Scientist: The target is chorismate mutase from a Spirochaetales bacterium: MESRVVAIRGAIQIAEDSCTAIGEATGRLFHAICMANTLLEEEMISIMFSLTPDLKSMNPATALRRNYPSIMVPLFCTQEAVIEGMLPRTIRVIIHCYSTREEIKHIYLDGAATLRRDLENNYS

The starting minibinder is: GKEEARELIEELEEIMEEMEPEHEETLEPINDLIENSTTLSEAQKRELKMLRLAATHEHSAAIGKIEGVIEKLEKMIQ

The predicted pose of the binder on its target:
Amino acid sequence: MESRVVAIRGAIQIAEDSCTAIGEATGRLFHAICMANTLLEEEMISIMFSLTPDLKSMNPATALRRNYPSIMVPLFCTQEAVIEGMLPRTIRVIIHCYSTREEIKHIYLDGAATLRRDLENNYS
Amino acid sequence: GKEEARELIEELEEIMEEMEPEHEETLEPINDLIENSTTLSEAQKRELKMLRLAATHEHSAAIGKIEGVIEKLEKMIQ
């Protein structure tokens, strides 16, 4: 099967703005994506995070590098645009990677499950 | 009290210091097989890489829990 570039999305909502909450959630989200897609670091091209503005205590890219000190994948983090009705206290990620799989599994954890429903119901 | 909180923080920091070399020791044989085995298939090496990722996640999660307790104890001292 020929390898192709795909993008895997994920999100997780957390209860509070703290270093430990952001760190734990980042780890859970990354792990879930890797397990669900059988994804290895050497297949990754980039990992891009975003935070809603109410999350300020820690950079999820920093948390991920602490968990995986040898990671060579470029990491980036930005702030979400402030939009009325946006889901609060949310970490999002896009991982671009090489894959031979036909099906890619996007991962939405905890309160972020509503984001999957929004995509199914179209954009406003 | 504050004295008991300080003592516990020190103990937890010592525990985390010991967890790092233990994690490294756990990974050594896995890394050796991935890098050096001539008898494992590429599929078997991929399974070991997935196991390594899972073990690293568990280690990081355990460290994070301890850091969370320390954070709460530090707030008690302030």
């Amino acid at each position: 099967m020929e390898s192709r570039v795909v993008a895997i999305r994920g999100a997780i909502q957390i209860a509070e703005d703290s270093c430990t909450a952001i760190g734990e959630a980042t780890g859970r989200l990354f792990h879930a994506i890797c397990m669900a897609n059988t994804l290895l670091e050497e297949e990754m091209i980039s990992i891009m995070f975003s935070l809603t503005p109410d999350l300020k205590s820690m950079n999820p890219a920093t948390a991920l590098r602490r968990n995986y000190p040898s990671i060579m994948v470029p990491l980036f983090c930005t702030q979400e645009a402030v939009i009325e009705g946006m889901l609060p206290r949310t970490i999002r990620v896009i991982i671009h990677c090489y894959s031979t799989r036909e099906e890619i599994k996007h991962i939405y954890l905890d309160g972020a499950a509503t984001l999957r429903r929004d995509l199914e119901n179209n954009y406003s | 009290g504050k004295e008991e909180a300080r003592e516990l923080i020190e103990e937890l920091e010592e525990i985390m210091e010991e967890m790092e070399p233990e994690h490294e020791e756990t990974l050594e044989p896995i890394n050796d097989l991935i890098e050096n085995s001539t008898t494992l298939s590429e599929a078997q090496k991929r399974e070991l890489k997935m196991l390594r990722l899972a073990a690293t996640h568990e280690h990081s999660a355990a460290i994070g829990k301890i850091e969370g307790v320390i954070e709460k104890l530090e707030k008690m001292i302030q």

Colleague: All structures and outcomes here are computed predictions about the interface, not measurements.

Scientist: What does Pro21Glu + Ser60Asn do to the binder?

Colleague: It is predicted to be neutral. Position 21 makes no lasting target contact either way. On the binder's second helix, Asn60 hydrogen-bonds to the backbone of target Asn67, as serine does. The starting design remains the reference.

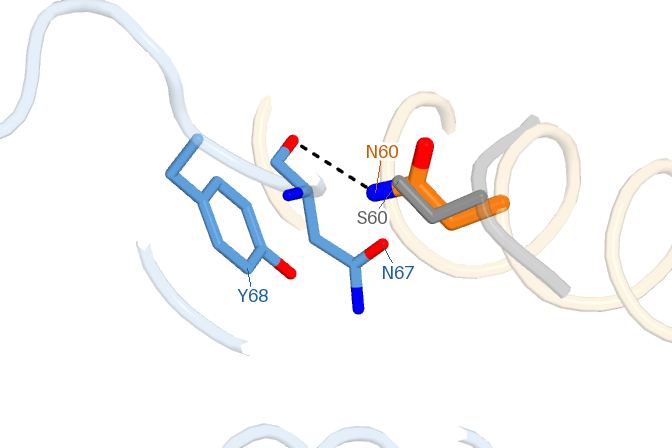
Ser60Asn near target Asn67 and Tyr68, with the old side chain gray, the new one orange and target residues blue. Dashes in these pictures mark polar contacts in a single prediction; the discussion ignores those that don't recur across predictions.

Scientist: And Leu53Ala + Thr56Leu?

Colleague: That scores below the reference. Leu53 rests against target Cys34 and Met35, a nonpolar patch that alanine hardly reaches. Position 56 meets target Tyr68 either way, so the lost leucine packing is the likelier cause.

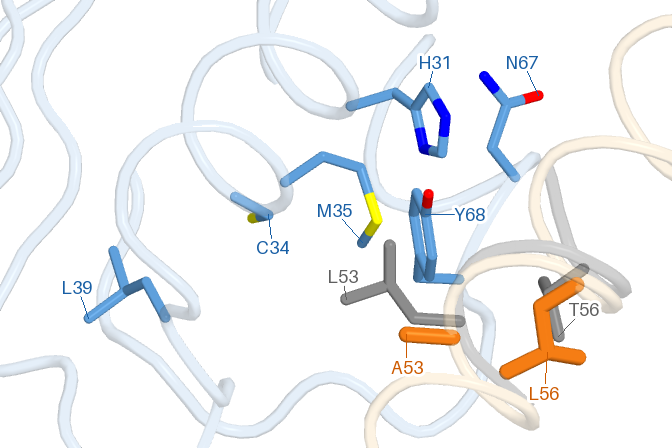
Leu53Ala + Thr56Leu near target Cys34, Met35 and Tyr68.

Scientist: What about Lys49Tyr + His57Leu?

Colleague: It is expected to hurt badly. In the reference, Lys49 lies against target Leu40 and forms a salt bridge with Glu42, while His57 contacts target His31. The candidate has no reliable predicted placement, so its contacts cannot be read.

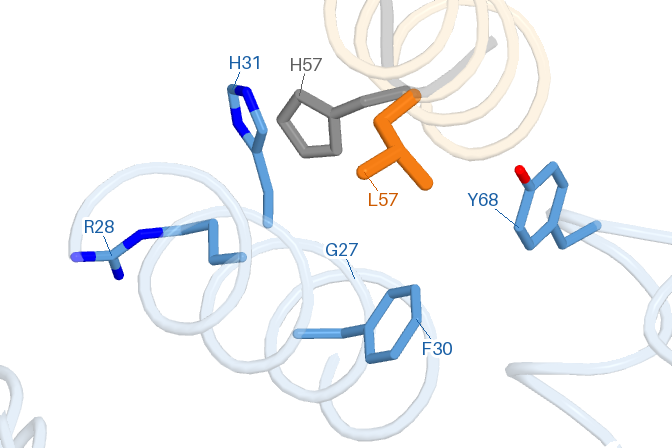
His57Leu near target Arg28, Phe30 and His31.

Scientist: How does Ser60Lys + Glu71Tyr fare?

Colleague: It is predicted to be deleterious. Lys60 still touches target Asn67 but loses the backbone hydrogen bond, and Tyr71 gives up glutamate's hydrogen bond to target Thr20. Either loss could matter.

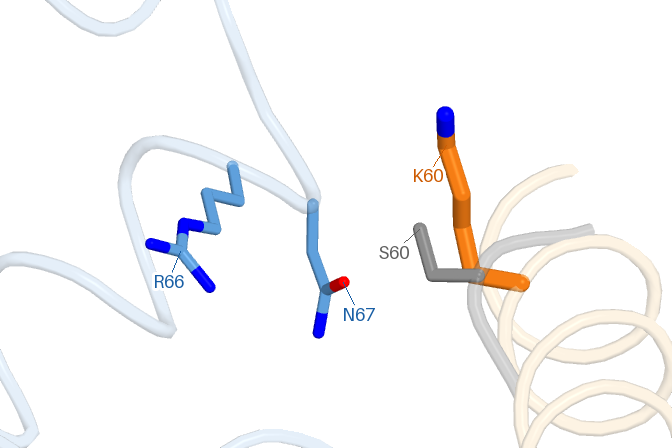
Ser60Lys near target Arg66 and Asn67.

Scientist: Ser60Thr + Gly68Leu?

Colleague: This falls below the reference. Threonine has a hydroxyl, yet loses serine's hydrogen bond to target Asn67. Leu68 adds packing against target Thr20, but binder Glu71 now sits near target Glu16, where like charges may repel.

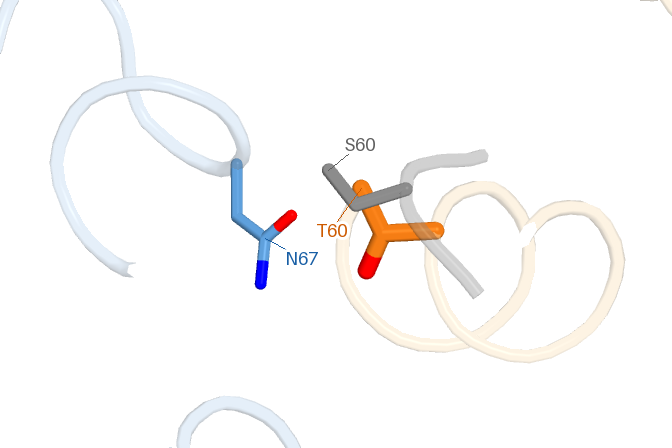
Ser60Thr beside target Asn67.

Scientist: What happens with Lys49Arg + Glu71Gln?

Colleague: The pair is expected to hurt. Arg49 keeps the contact with target Leu40 but loses the Glu42 salt bridge, so positive charge alone does not secure it. Gln71 still hydrogen-bonds to target Thr20, though its missing charge could also contribute.

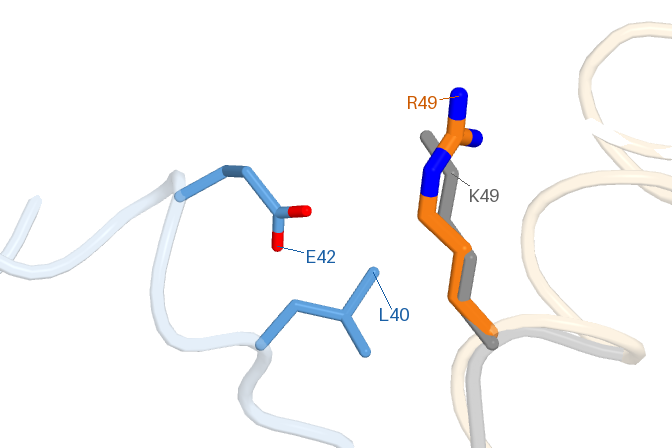
Lys49Arg near target Leu40 and Glu42.

Scientist: And Arg46Met + Met50Phe?

Colleague: It scores far below the reference, and the modelled binder finds no dependable position. Arg46 normally lies against target Leu40, hydrogen-bonds to the Thr38 backbone and pairs with Glu43. Methionine cannot supply those polar interactions. Met50, which covers target Met35, Thr38 and Leu40, changes too, so the cause is unresolved.

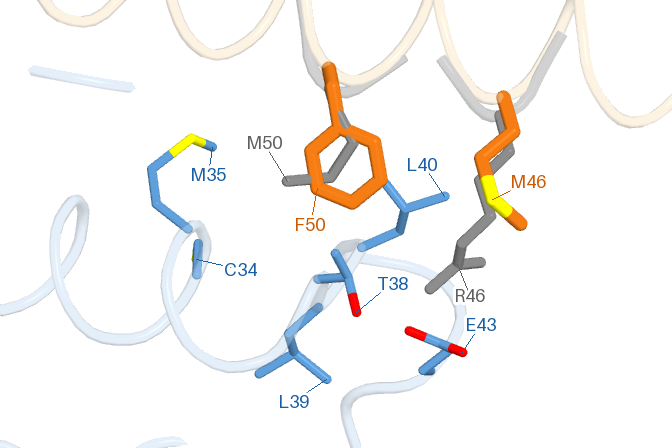
Arg46Met + Met50Phe near target Met35, Thr38, Leu40 and Glu43.

Scientist: What does Lys49Tyr + Glu67Asp give?

Colleague: A predicted deleterious effect. Tyr49 still meets target Leu40 but cannot form the Glu42 salt bridge, and the shorter Asp67 loses the one with target Arg66. Binder Met50 also slips off Leu40. New contacts with target Tyr68 and Arg28 apparently do not compensate.

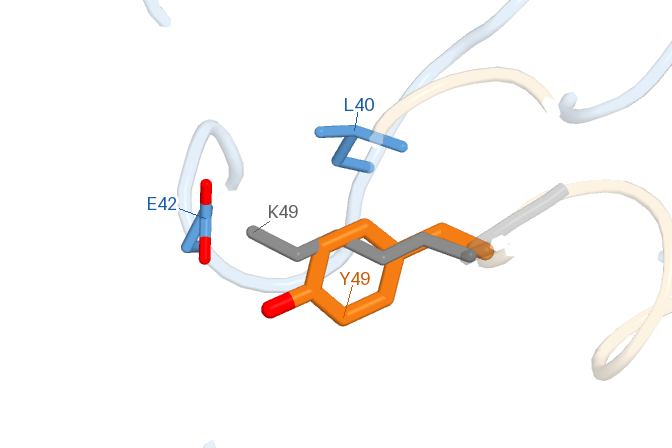
Lys49Tyr near target Leu40 and Glu42.

Scientist: How about Leu53Val + His57Gln?

Colleague: That is expected to hurt greatly. The shorter valine only grazes target Cys34 and Met35, where leucine sits snugly. Gln57 keeps contact with target His31, but may be a poor substitute for histidine's ring.

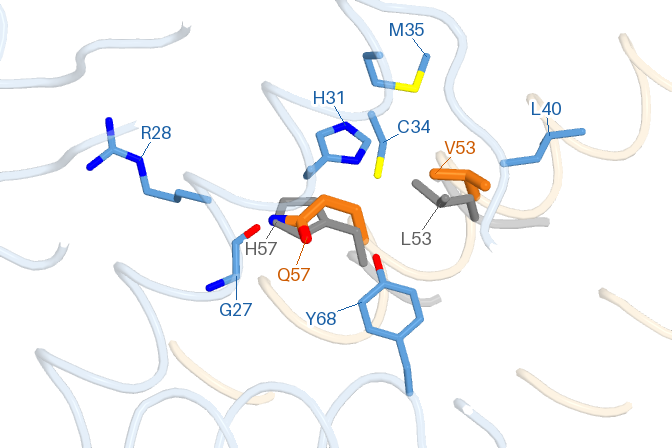
Leu53Val + His57Gln near target His31, Cys34 and Met35.

Scientist: Met50Phe + His57Met?

Colleague: It lands far below the reference. Phe50 adds target Cys34 to methionine's contacts, and Met57 reaches target Phe30, Cys34 and Tyr68 as well as His31. These broader contacts do not explain the drop, although every candidate so far that replaces His57 fares very poorly.

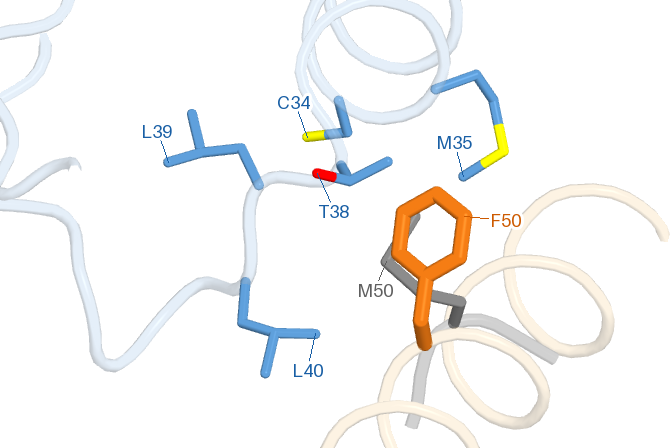
Met50Phe near target Cys34, Met35, Thr38 and Leu40.

Scientist: What about Ala54Asn + Ser60Asn?

Colleague: This is predicted to be beneficial. Ala54 scarcely reaches target His31, whereas asparagine's amide hydrogen-bonds to it. Asn60 preserves the bond to the target Asn67 backbone. Since Ser60Asn is part of the earlier neutral pair, Asn54 is the likelier contributor, though it is not tested alone. Both substitutions enter the new reference.

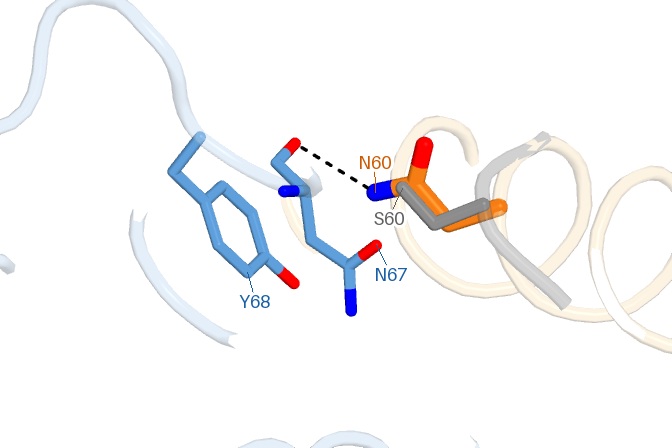
Ser60Asn near target Asn67 and Tyr68.

Scientist: And Met50Phe + Ile66Pro on that background?

Colleague: It scores above the reference and replaces it, carrying both substitutions forward. Phe50 retains target Met35, Thr38 and Leu40 and adds Leu39, a largely nonpolar surface suited to an aromatic ring. Binder Asn54 gains contact with Met35, and binder Glu71 now touches target Ser18 and hydrogen-bonds to the Cys19 backbone. Position 66 has no lasting target contact before or after, but proline might bend the helix and reposition Glu71. Neither substitution can take the credit alone.

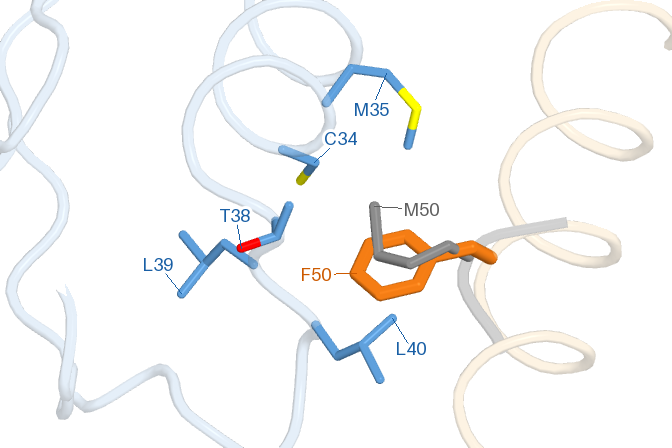
Met50Phe near target Met35, Thr38, Leu39 and Leu40.

Scientist: What does Leu53Pro + Asn60Lys do?

Colleague: It is predicted to be strongly deleterious, leaving the binder's placement uncertain. The reference has Leu53 against target Cys34, Met35 and Tyr68, and Asn60 bonded to target Asn67. Proline may distort the helix in the heart of the interface, and lysine lacks that hydrogen bond in an earlier candidate.

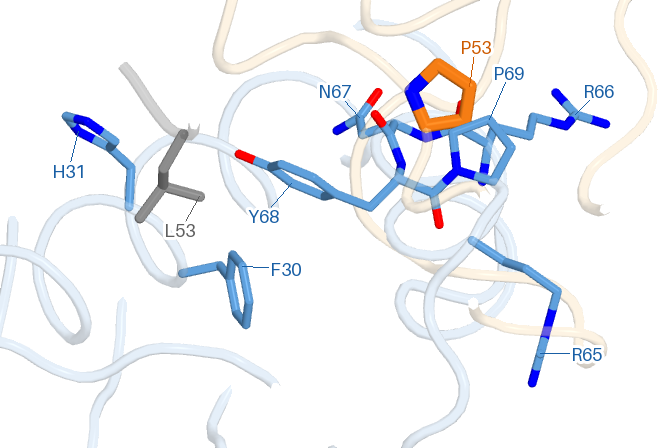
Leu53Pro, with the variant overlaid on the earlier design's pose, near target Phe30, His31 and Tyr68.

Scientist: Leu53Met + Glu71Asp?

Colleague: That is expected to hurt. Met53 keeps target Cys34 and Met35 but trades Tyr68 for Leu40. Asp71 still hydrogen-bonds to target Thr20, but loses glutamate's packing along Ser18 to Thr20 and its backbone bonds to Cys19 and Thr20, probably because it is shorter.

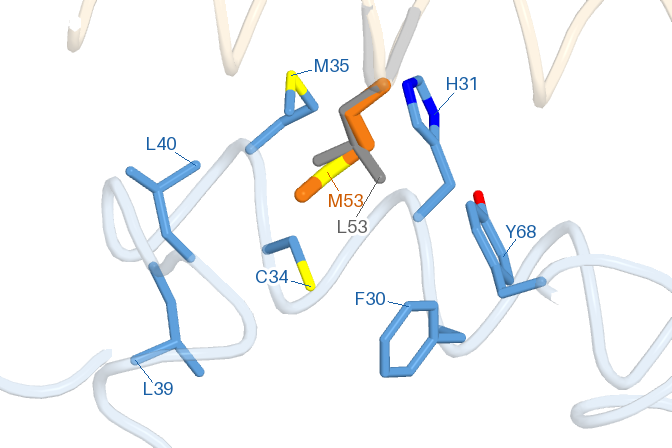
Leu53Met near target Cys34, Met35, Leu40 and Tyr68.

Scientist: How does Glu71Gln + Lys72Asp compare?

Colleague: It scores far below the reference. Gln71 loses glutamate's hydrogen bonds and merely brushes target Cys19. Lys72 has only a faint contact with target Glu16, and Asp72 has no stable contact, though reversing the charge near that acidic residue could add to the loss.

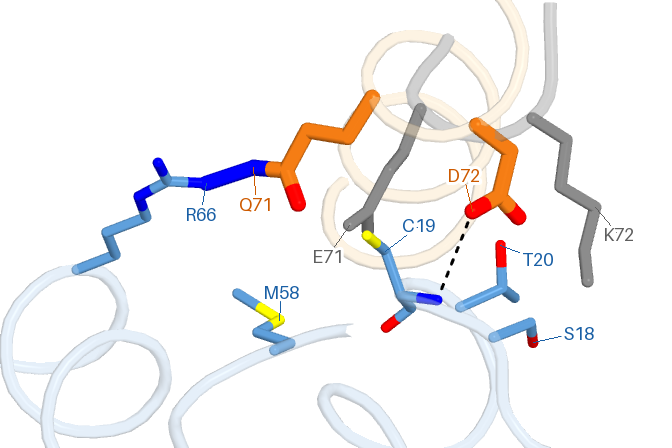
Glu71Gln + Lys72Asp near target Ser18, Cys19 and Thr20, with the old binder overlaid on the new pose.

Scientist: And Asn60Ser + Glu71Asp?

Colleague: The pair is predicted to be deleterious. Asp71 again keeps only a hydrogen bond to target Thr20. Ser60 touches target Asn67 without the backbone bond it makes in the starting design, so that bond seems to depend on context.

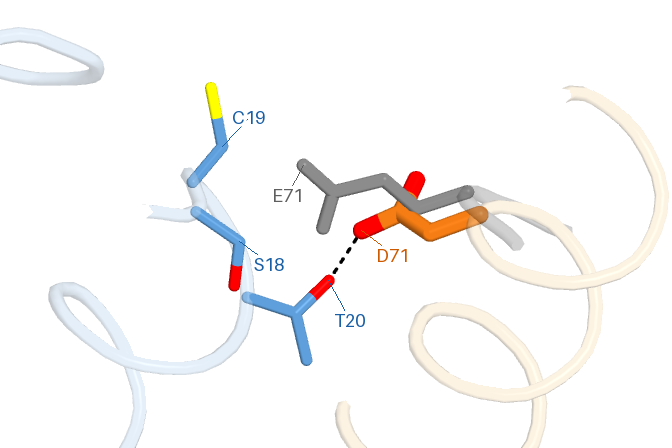
Glu71Asp near target Ser18, Cys19 and Thr20.

Scientist: Which design is best overall?

Colleague: The one with Met50Phe + Ala54Asn + Ser60Asn + Ile66Pro, which scores above the start and has a confidently predicted interface: GKEEARELIEELEEIMEEMEPEHEETLEPINDLIENSTTLSEAQKRELKFLRLNATHEHNAAIGKPEGVIEKLEKMIQ

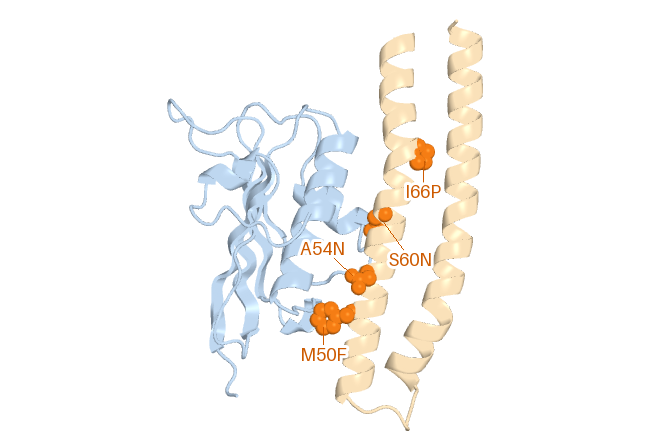
The final complex, with the target pale blue, the binder pale orange and side chains that differ from the start as orange spheres.

Scientist: What does this target want from a binder?

Colleague: The predictions favor a second helix with a nonpolar center and polar anchors on either side. Binder Phe50 and Leu53 cover the target surface around Cys34, Met35 and Leu40, with Thr56 against target Tyr68. Binder Arg46 and Lys49 supply positive charges for target Glu43 and Glu42. Binder Asn54 and His57 engage target His31, Asn60 bonds to the target Asn67 backbone, and Glu71 offers a long acidic side chain to target Cys19 and Thr20.

Because substitutions come in pairs, individual preferences remain inferences. The predictions argue against shrinking Leu53 or putting proline there, replacing His57, disturbing the salt bridges at 46 and 49, placing lysine or threonine at 60, and shortening or neutralizing Glu71.